# Designing a minibinder against a Tol-pal system-associated acyl-CoA thioesterase

Target, from Oxalobacteraceae: MLLNLTTGKVNMPSVFTFNVRVYYEDTDAGGVVYHANYLKFFERARTEWLRALGVGGHAMREDYDAMLVVKSLSSDYHAPAKLDDDLTLTLTIEKLGRATILFAQQAWCGDSLLNTARVKIGCVSSALRPRALPEQVAARMRAYVPETDARD

Starting binder: MEVEVTIQGVTVRDGRYAMDMEVVQRKDGEERTRRLHVRGDLRARRPARRLRRELARKLVRAFGLLAYETFFVVRLIMMLFRRNLRRMGVDIPD

The predicted pose of the binder on its target:
């Protein structure tokens, strides 16, 4: 006899990918990627993601008076990356708020998961005051958010 | 792609749990169903982390999910599992 049947669904989001080759400048003396450099790789992925959305370079600030700033970040290190590894960085959005974005980002080498990160981004004006994400940009970001059952 | 999870049963006895679930993957007009079973100990070191790792392994084996897909399905299962545990007055520590 079954107790407490509960059901939930998730529709998978679009995933943005970005490839990074590990160069000497990315490694420490032992030939492995220094842990802080994953943050730089993830930042590059977010930058190229914004470009793919049509707001690359200076466009976000110039067209909308909007800038994205890191509010917090957590990262887990699972395995090292080495010189000349070809990394695949994945980017999805865990939560999209009115003025905030919680990114779920991962770094892979082949089938090996190297790093997982959650990066909370806030949207601010040039005066460094919080502001809503521009509507046109937020609409394009929604494709990267999973659709989960509304049982929350 | 859509994944639907139905928790078919959760038991807890002497800090040990078992969970049965039915997982349905719907992709490109096709539907694939697998039943998964997990067991563990709420008193073990980092029991939620152990459960997430076990779920990820089983999902990859059952469906061949990509890593990011596995992440979101495991998150859904953990949410449903915690709801069931709360109804029993129980929590699973990180």
């Amino acid at each position: 006899m079954l107790l407490n049947l509960t059901t939930g669904k998730v529709n998978m989001p679009s995933v943005f990918t970005f490839n990074v080759r590990v160069y000497y400048e990315d490694t420490d003396a032992g030939g492995v990627v220094y842990h802080a450099n994953y943050l730089k790789f993830f930042e590059r992925a977010r930058t190229e993601w914004l470009r793919a959305l049509g707001v690359g370079g200076h466009a976000m600030r110039e067209d909308y008076d909007a800038m994205l700033v890191v509010k917090s970040l957590s990262s887990d290190y699972h395995a090292p990356a080495k010189l000349d590894d070809d990394l695949t960085l994945t980017l999805t959005i865990e939560k999209l708020g009115r003025a905030t974005i919680l990114f779920a980002q991962q770094a892979w080498c082949g089938d090996s998961l190297l790093n997982t990160a959650r990066v909370k981004i806030g949207c601010v004006s040039s005066a460094l005051r919080p502001r809503a994400l521009p509507e046109q940009v937020a609409a394009r970001m929604r494709a990267y958010v999973p659709e989960t059952d509304a049982r929350d | 792609m859509e994944v639907e999870v139905t928790i078919q049963g959760v038991t807890v006895r002497d800090g040990r749990y078992a969970m049965d679930m039915e997982v349905v993957q719907r992709k490109d007009g096709e539907e694939r169903t697998r039943r998964l079973h997990v067991r563990g100990d709420l008193r073990a070191r980092r029991p939620a982390r152990r459960l997430r790792r076990e779920l990820a392994r089983k999902l990859v084996r059952a469906f061949g999910l990509l890593a990011y897909e596995t992440f979101f399905v495991v998150r859904l299962i953990m949410m449903l599992f915690r709801r069931n545990l709360r109804r029993m007055g129980v929590d699973i520590p990180d």

All structures and effects here come from comparing computed models of the complex, not from measurement.

## 1. Variant A67L/E69K/F72I

What do these replacements in the starting binder's second helix do?

Result: The variant ranks about the same, so the start remains the working design. Leu67 keeps alanine's contact with target Trp108 and adds Asp111, while Lys69 reaches target Val15 as well as Met12. Ile72 trades target Thr92 for Val10. Together, these altered contacts bring no net advantage.

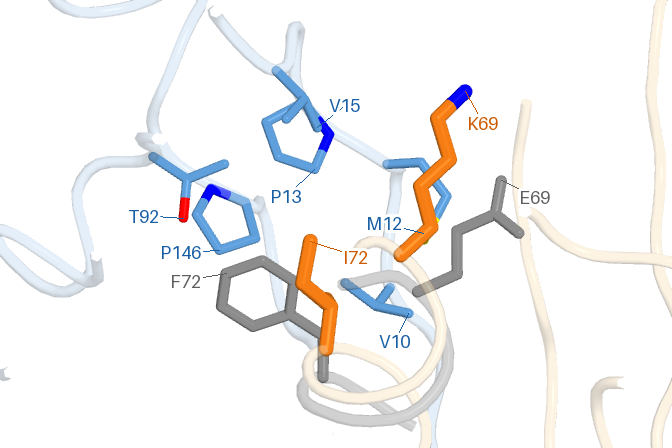
F72I and E69K near target Val10, Met12, Pro13 and Val15, with old side chains gray, new ones orange and target residues blue. Here and below, any dashes link polar atoms that lie close in one sampled model; the text follows the consensus of the predictions, so the two can differ.

## 2. Variant T6N/A67Q/E69L/L76Y

How does the binder respond when its first strand and second helix change together?

Result: It ranks far lower, and the variant is dropped. In the working design, Thr6 hydrogen-bonds to target Thr7, and Leu76 lies against target Gly8, Lys9 and Val10. A bulky tyrosine might crowd that strand, but the variant cannot be placed reliably, so the cause is uncertain.

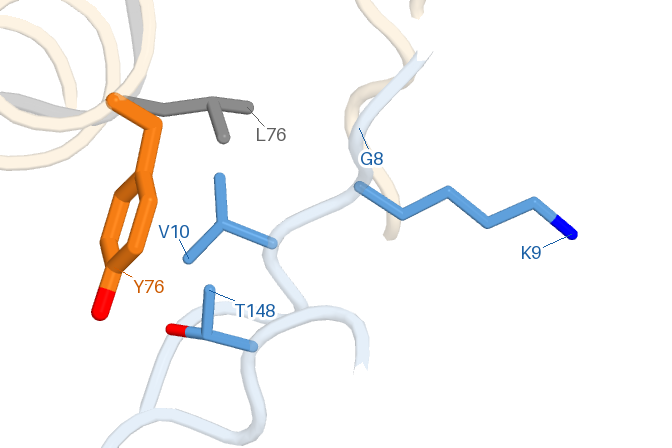
L76Y laid onto the earlier design's pose, near target Gly8, Lys9, Val10 and Thr148.

## 3. Variant V3Y

What happens when a valine in the binder's first strand becomes aromatic?

Result: V3Y is predicted to stabilize the complex and enters the working design. Tyr3 preserves the backbone hydrogen bond to target Val10 and adds side-chain contact with target Met12, displacing the packing of binder Met1 and Glu69. The ring plausibly offers methionine a broader nonpolar surface. Binder Arg49 also gains a hydrogen bond to the backbone of target His78.

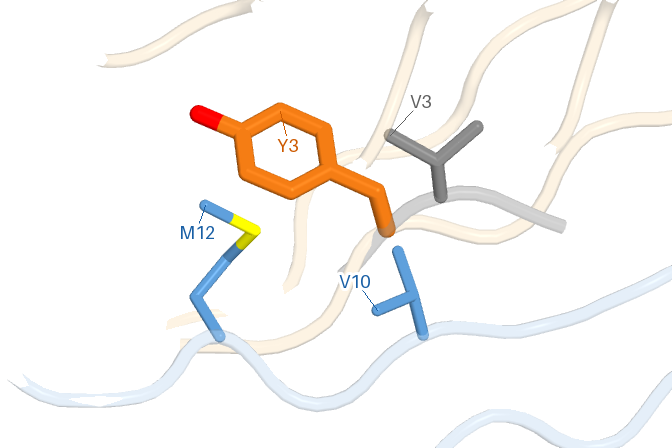
V3Y beside target Val10 and Met12.

## 4. Variant Y3W/V5H/I7L

What follows from replacing alternating residues along that strand?

Result: The variant ranks far lower and is set aside. Binder Tyr3, Val5 and Ile7 pair through their backbones with target Val10, Gly8 and Thr6. Valine and isoleucine are beta-branched and favor strands, so losing them may undermine the pairing. With no dependable model of the variant's interface, this remains an inference.

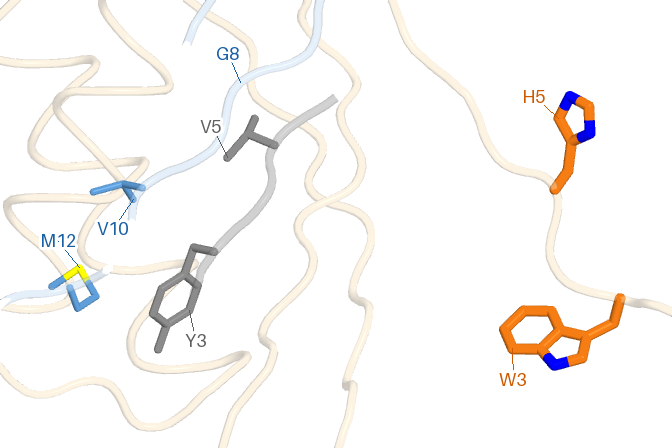
Y3W and V5H laid onto the earlier design's pose, with target Gly8, Val10 and Met12.

## 5. Variant M88I

Does it matter if a methionine late in the binder's second helix becomes isoleucine?

Result: The ranking hardly moves, and Met88 stays. The shorter isoleucine loses contact with target Met1, while binder Leu80 picks up target Gly8. The contact with the target's terminus seems either minor or easily offset.

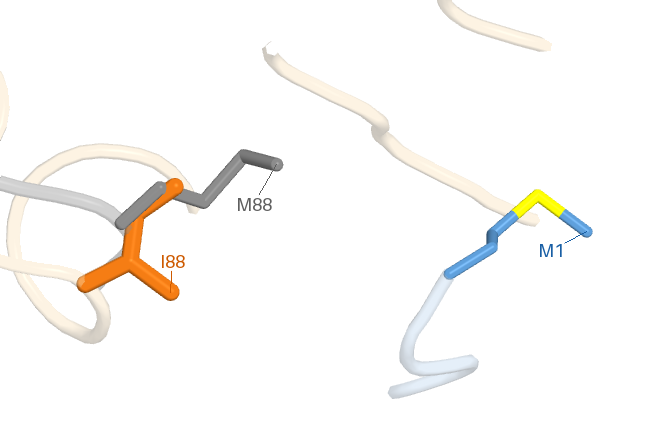
M88I with target Met1.

## 6. Variant M1E/Q8M/L76Y

How does tyrosine at binder position 76 fare alongside replacements at both ends of the first strand?

Result: This combination is predicted to destabilize the complex greatly and is not kept. Tyr76 lies along target Val10 through Pro13, whereas leucine covered Gly8 through Val10. The strand pairing slips by two residues: binder Tyr3 now bonds to target Met12, binder Val5 bonds to target Val10, and binder position 1 loses its backbone partner. Both variants containing L76Y fare badly, which casts suspicion on the larger ring, though neither isolates it.

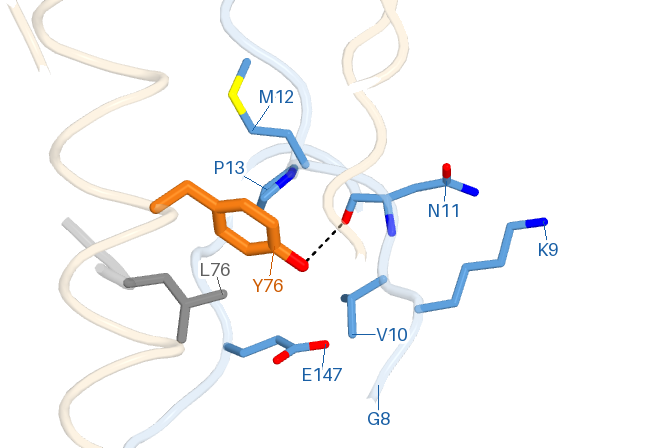
L76Y with target Gly8 through Pro13 and Glu147.

## 7. Variant F72L

What is the effect of exchanging the ring at binder position 72 for leucine?

Result: The variant ranks higher and becomes the working design. Leu72 retains target Met12, Pro13 and Pro146 but gives up Thr92. Elsewhere, binder Arg75 gains a salt bridge to target Glu94, and binder Leu80 meets target Gly8. A smaller nonpolar side chain may let the helix settle better. Isoleucine brought no gain in variant 1, perhaps because of its shape or the accompanying replacements.

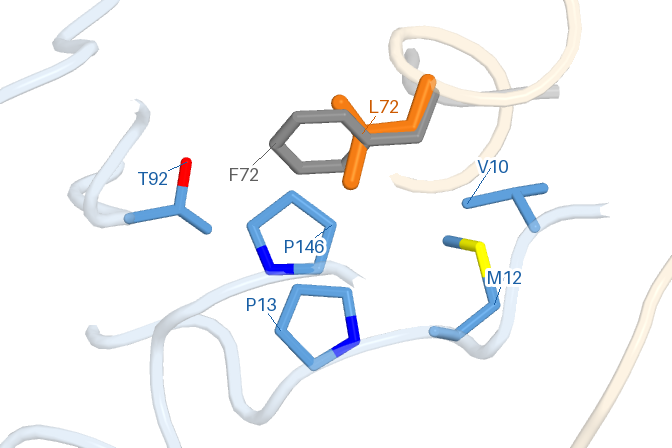
F72L among target Val10, Met12, Pro13, Thr92 and Pro146.

## 8. Variant I92L

What does swapping isoleucine for its isomer do in the binder's terminal loop?

Result: The ranking is essentially unchanged, as is the working design. Neither side chain makes lasting contact with the target, which fits the neutral outcome.

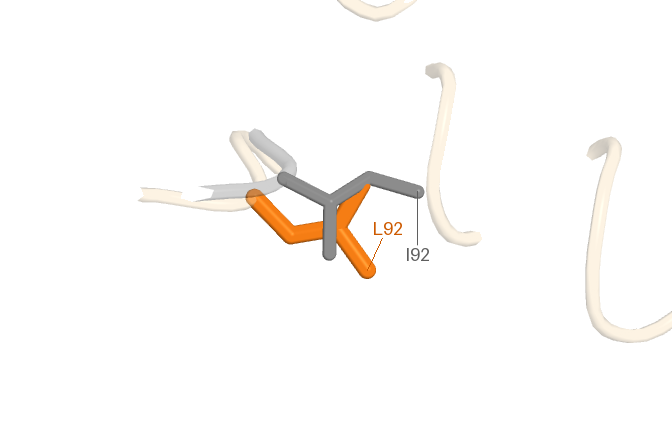
I92L, with no target residue near enough to draw.

## 9. Variant Y3I/E4Q/Y68F

What if two strand replacements accompany removal of the hydroxyl from binder Tyr68?

Result: A large destabilization is predicted, and the working design stands. Ile3 and Gln4 keep their predecessors' target partners. Tyr68, however, spanned target Val15, Thr17, Thr88, Thr90 and Trp108, and Phe68 retains only Val15. Tyrosine's polar tip may suit this threonine-rich patch. The salt bridge from binder Glu2 to target Lys9 also disappears, and the loss cannot be assigned to Y68F alone.

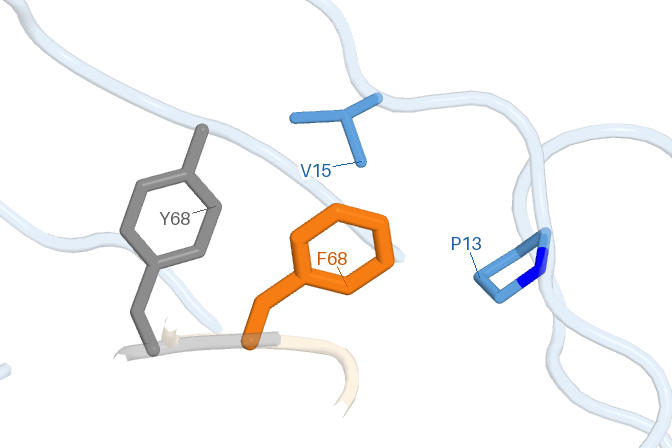
Y68F near target Pro13 and Val15, with the old binder laid onto the new pose.

## 10. Variant Y3F/Q8E/Y68R/F71E

How do charges at binder positions 68 and 71 perform, together with two strand replacements?

Result: The variant ranks far below the working design and is discarded. Phe3 keeps tyrosine's contacts, and Glu8 rests against target Leu5. Arg68 leaves the Tyr68 patch, hydrogen-bonding to target Thr92 near the like charge of target Arg118. Glu71 forms a salt bridge with that arginine but loses the ring's contacts with target Gln106 and Thr116. The new polar bonds probably fail to repay the lost aromatic packing.

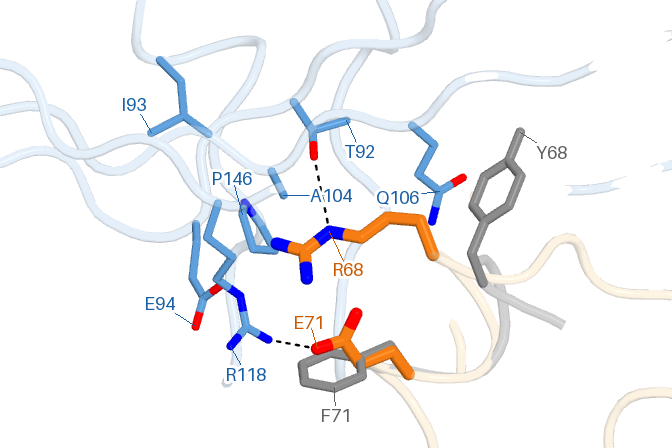
Y68R and F71E near target Thr92, Ala104, Gln106 and Arg118, with the old binder laid onto the new pose.

## 11. Variant T6S/L72P/R87K

What comes of combining two conservative replacements with a proline in the binder's second helix?

Result: The ranking falls steeply, so none is retained. Pro72 loses target Pro146 and, lacking a backbone NH, may distort the helix. Ser6 and Lys87 only graze the target, without the hydrogen bonds their predecessors made to target Thr7 and Thr6, respectively. Any of these could contribute.

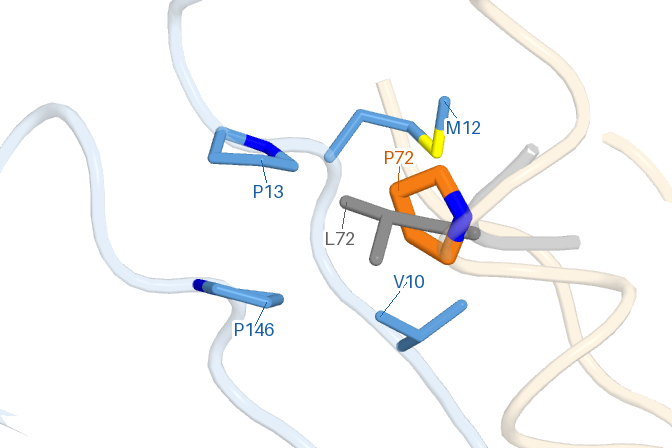
L72P with target Val10, Met12, Pro13 and Pro146.

## 12. Variant E2Q/M19I/F71Y/N84S

How does a set spread across two binder strands and the second helix compare?

Result: It is predicted to stabilize the complex, and all four replacements carry forward. Gln2 exchanges the salt bridge with target Lys9 for simple packing and hydrogen-bonds to target Asn11. Tyr71 keeps target Gln106 and Thr116 while adding Trp108. Ser84 loses asparagine's hydrogen bond to target Thr6, and position 19 stays off the interface. Gln2 and Tyr71 are plausible contributors, but neither is tested alone.

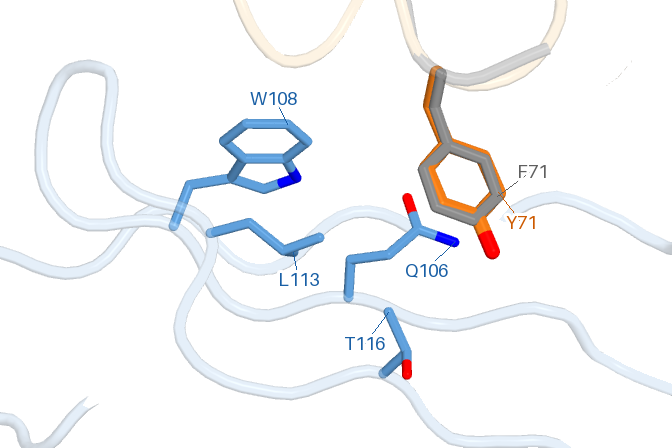
F71Y with target Gln106, Trp108, Leu113 and Thr116.

## 13. Variant I92L

Does this loop replacement behave differently in the updated binder?

Result: Again it ranks about level and is not adopted. Binder position 92 still has no consistent partner on the target.

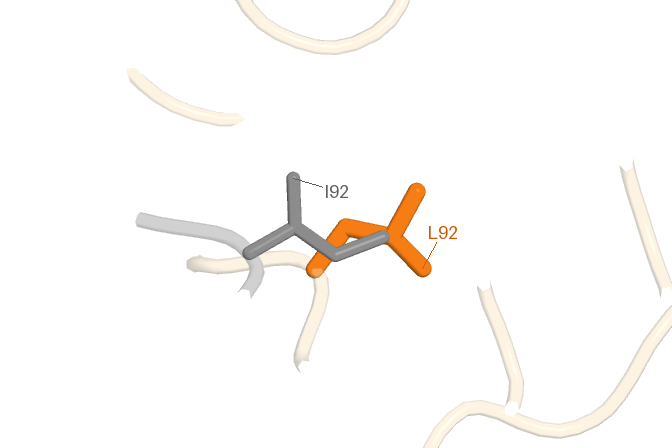
I92L, with no target residue within drawing range.

## 14. Variant R32L/R75M/I92L

What if I92L comes with nonpolar replacements for two binder arginines?

Result: This variant ranks higher and takes over as the working design. Met75 gives up the salt bridge to target Glu94, and none of the new side chains engages the target persistently, so the contacts do not explain the gain. Since I92L alone is neutral, one or both arginine replacements probably matter.

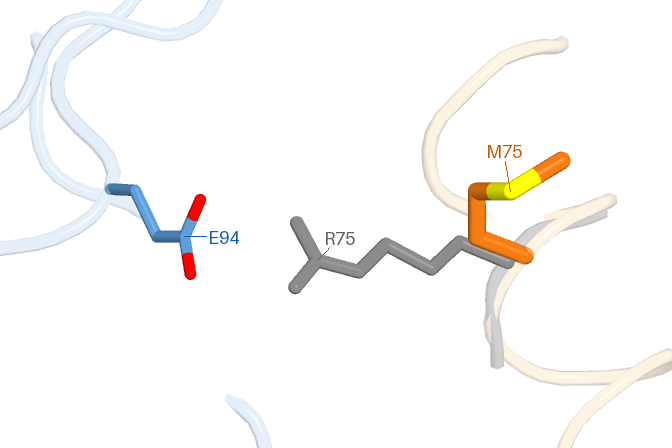
R75M with target Glu94.

## 15. Variant Y68L

How does leucine compare with tyrosine at binder position 68?

Result: Y68L is predicted to destabilize the complex severely, so Tyr68 stays. Leu68 keeps target Val15 and reaches Thr92 but loses Thr17, Thr88, Thr90 and Trp108. Binder Tyr71 also parts from target Trp108, and binder Ala67 from target Asp111. This lone replacement suggests that tyrosine seats this stretch of helix, consistent with variants 9 and 10.

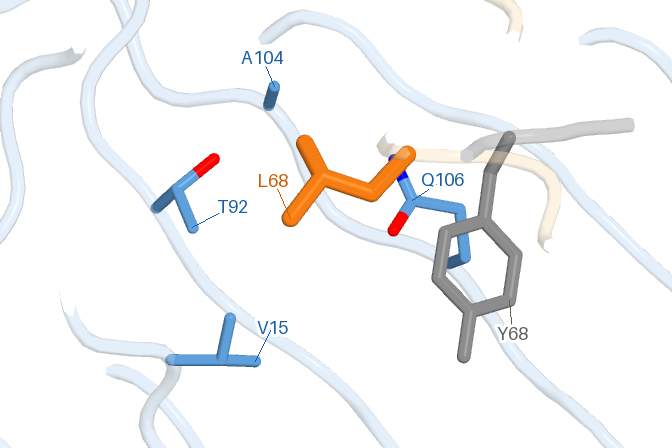
Y68L near target Val15, Thr92, Ala104 and Gln106, with the old binder laid onto the new pose.

## The final design and what the target wants

Variant 14 is the best overall and ranks far higher than the start. It carries E2Q/V3Y/M19I/R32L/F71Y/F72L/R75M/N84S/I92L.

Final binder: MQYEVTIQGVTVRDGRYAIDMEVVQRKDGEELTRRLHVRGDLRARRPARRLRRELARKLVRAFGLLAYETYLVVMLIMMLFRRSLRRMGVDLPD

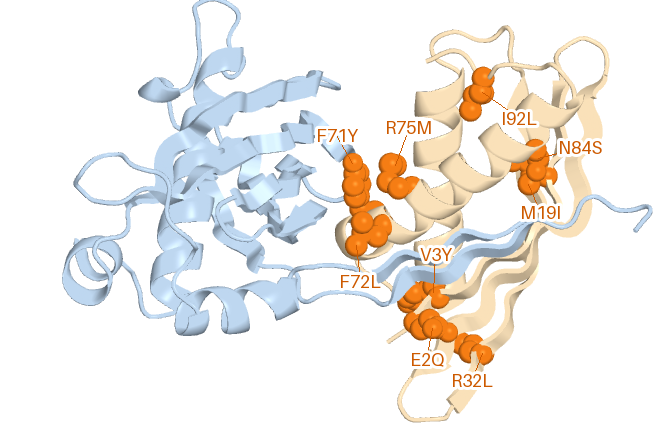
The final complex, with the target pale blue, the binder pale orange and side chains that differ from the start as orange spheres.

The predictions favor a binder whose positions 1, 3, 5 and 7 pair through the backbone with target Met12, Val10, Gly8 and Thr6. Tyrosine suits position 3, where it covers target Met12, and the best designs keep beta-branched residues at 5 through 7.

On the binder's second helix, they favor tyrosine at 68 against the target's threonine-rich patch and Trp108, an aromatic ring at 71, and leucine at 72 beside target Met12, Pro13 and Pro146. Binder Leu76 and Leu80 cover the paired target strand, while binder Arg83 and Arg87 form salt bridges with target Asp152. The bridge to target Glu94 appears dispensable.

The clearest thing to avoid is replacing binder Tyr68. On the evidence of combined replacements only, the predictions also disfavor tyrosine at 76, proline at 72, charges at 68 and 71, and loss of beta-branching in the pairing strand.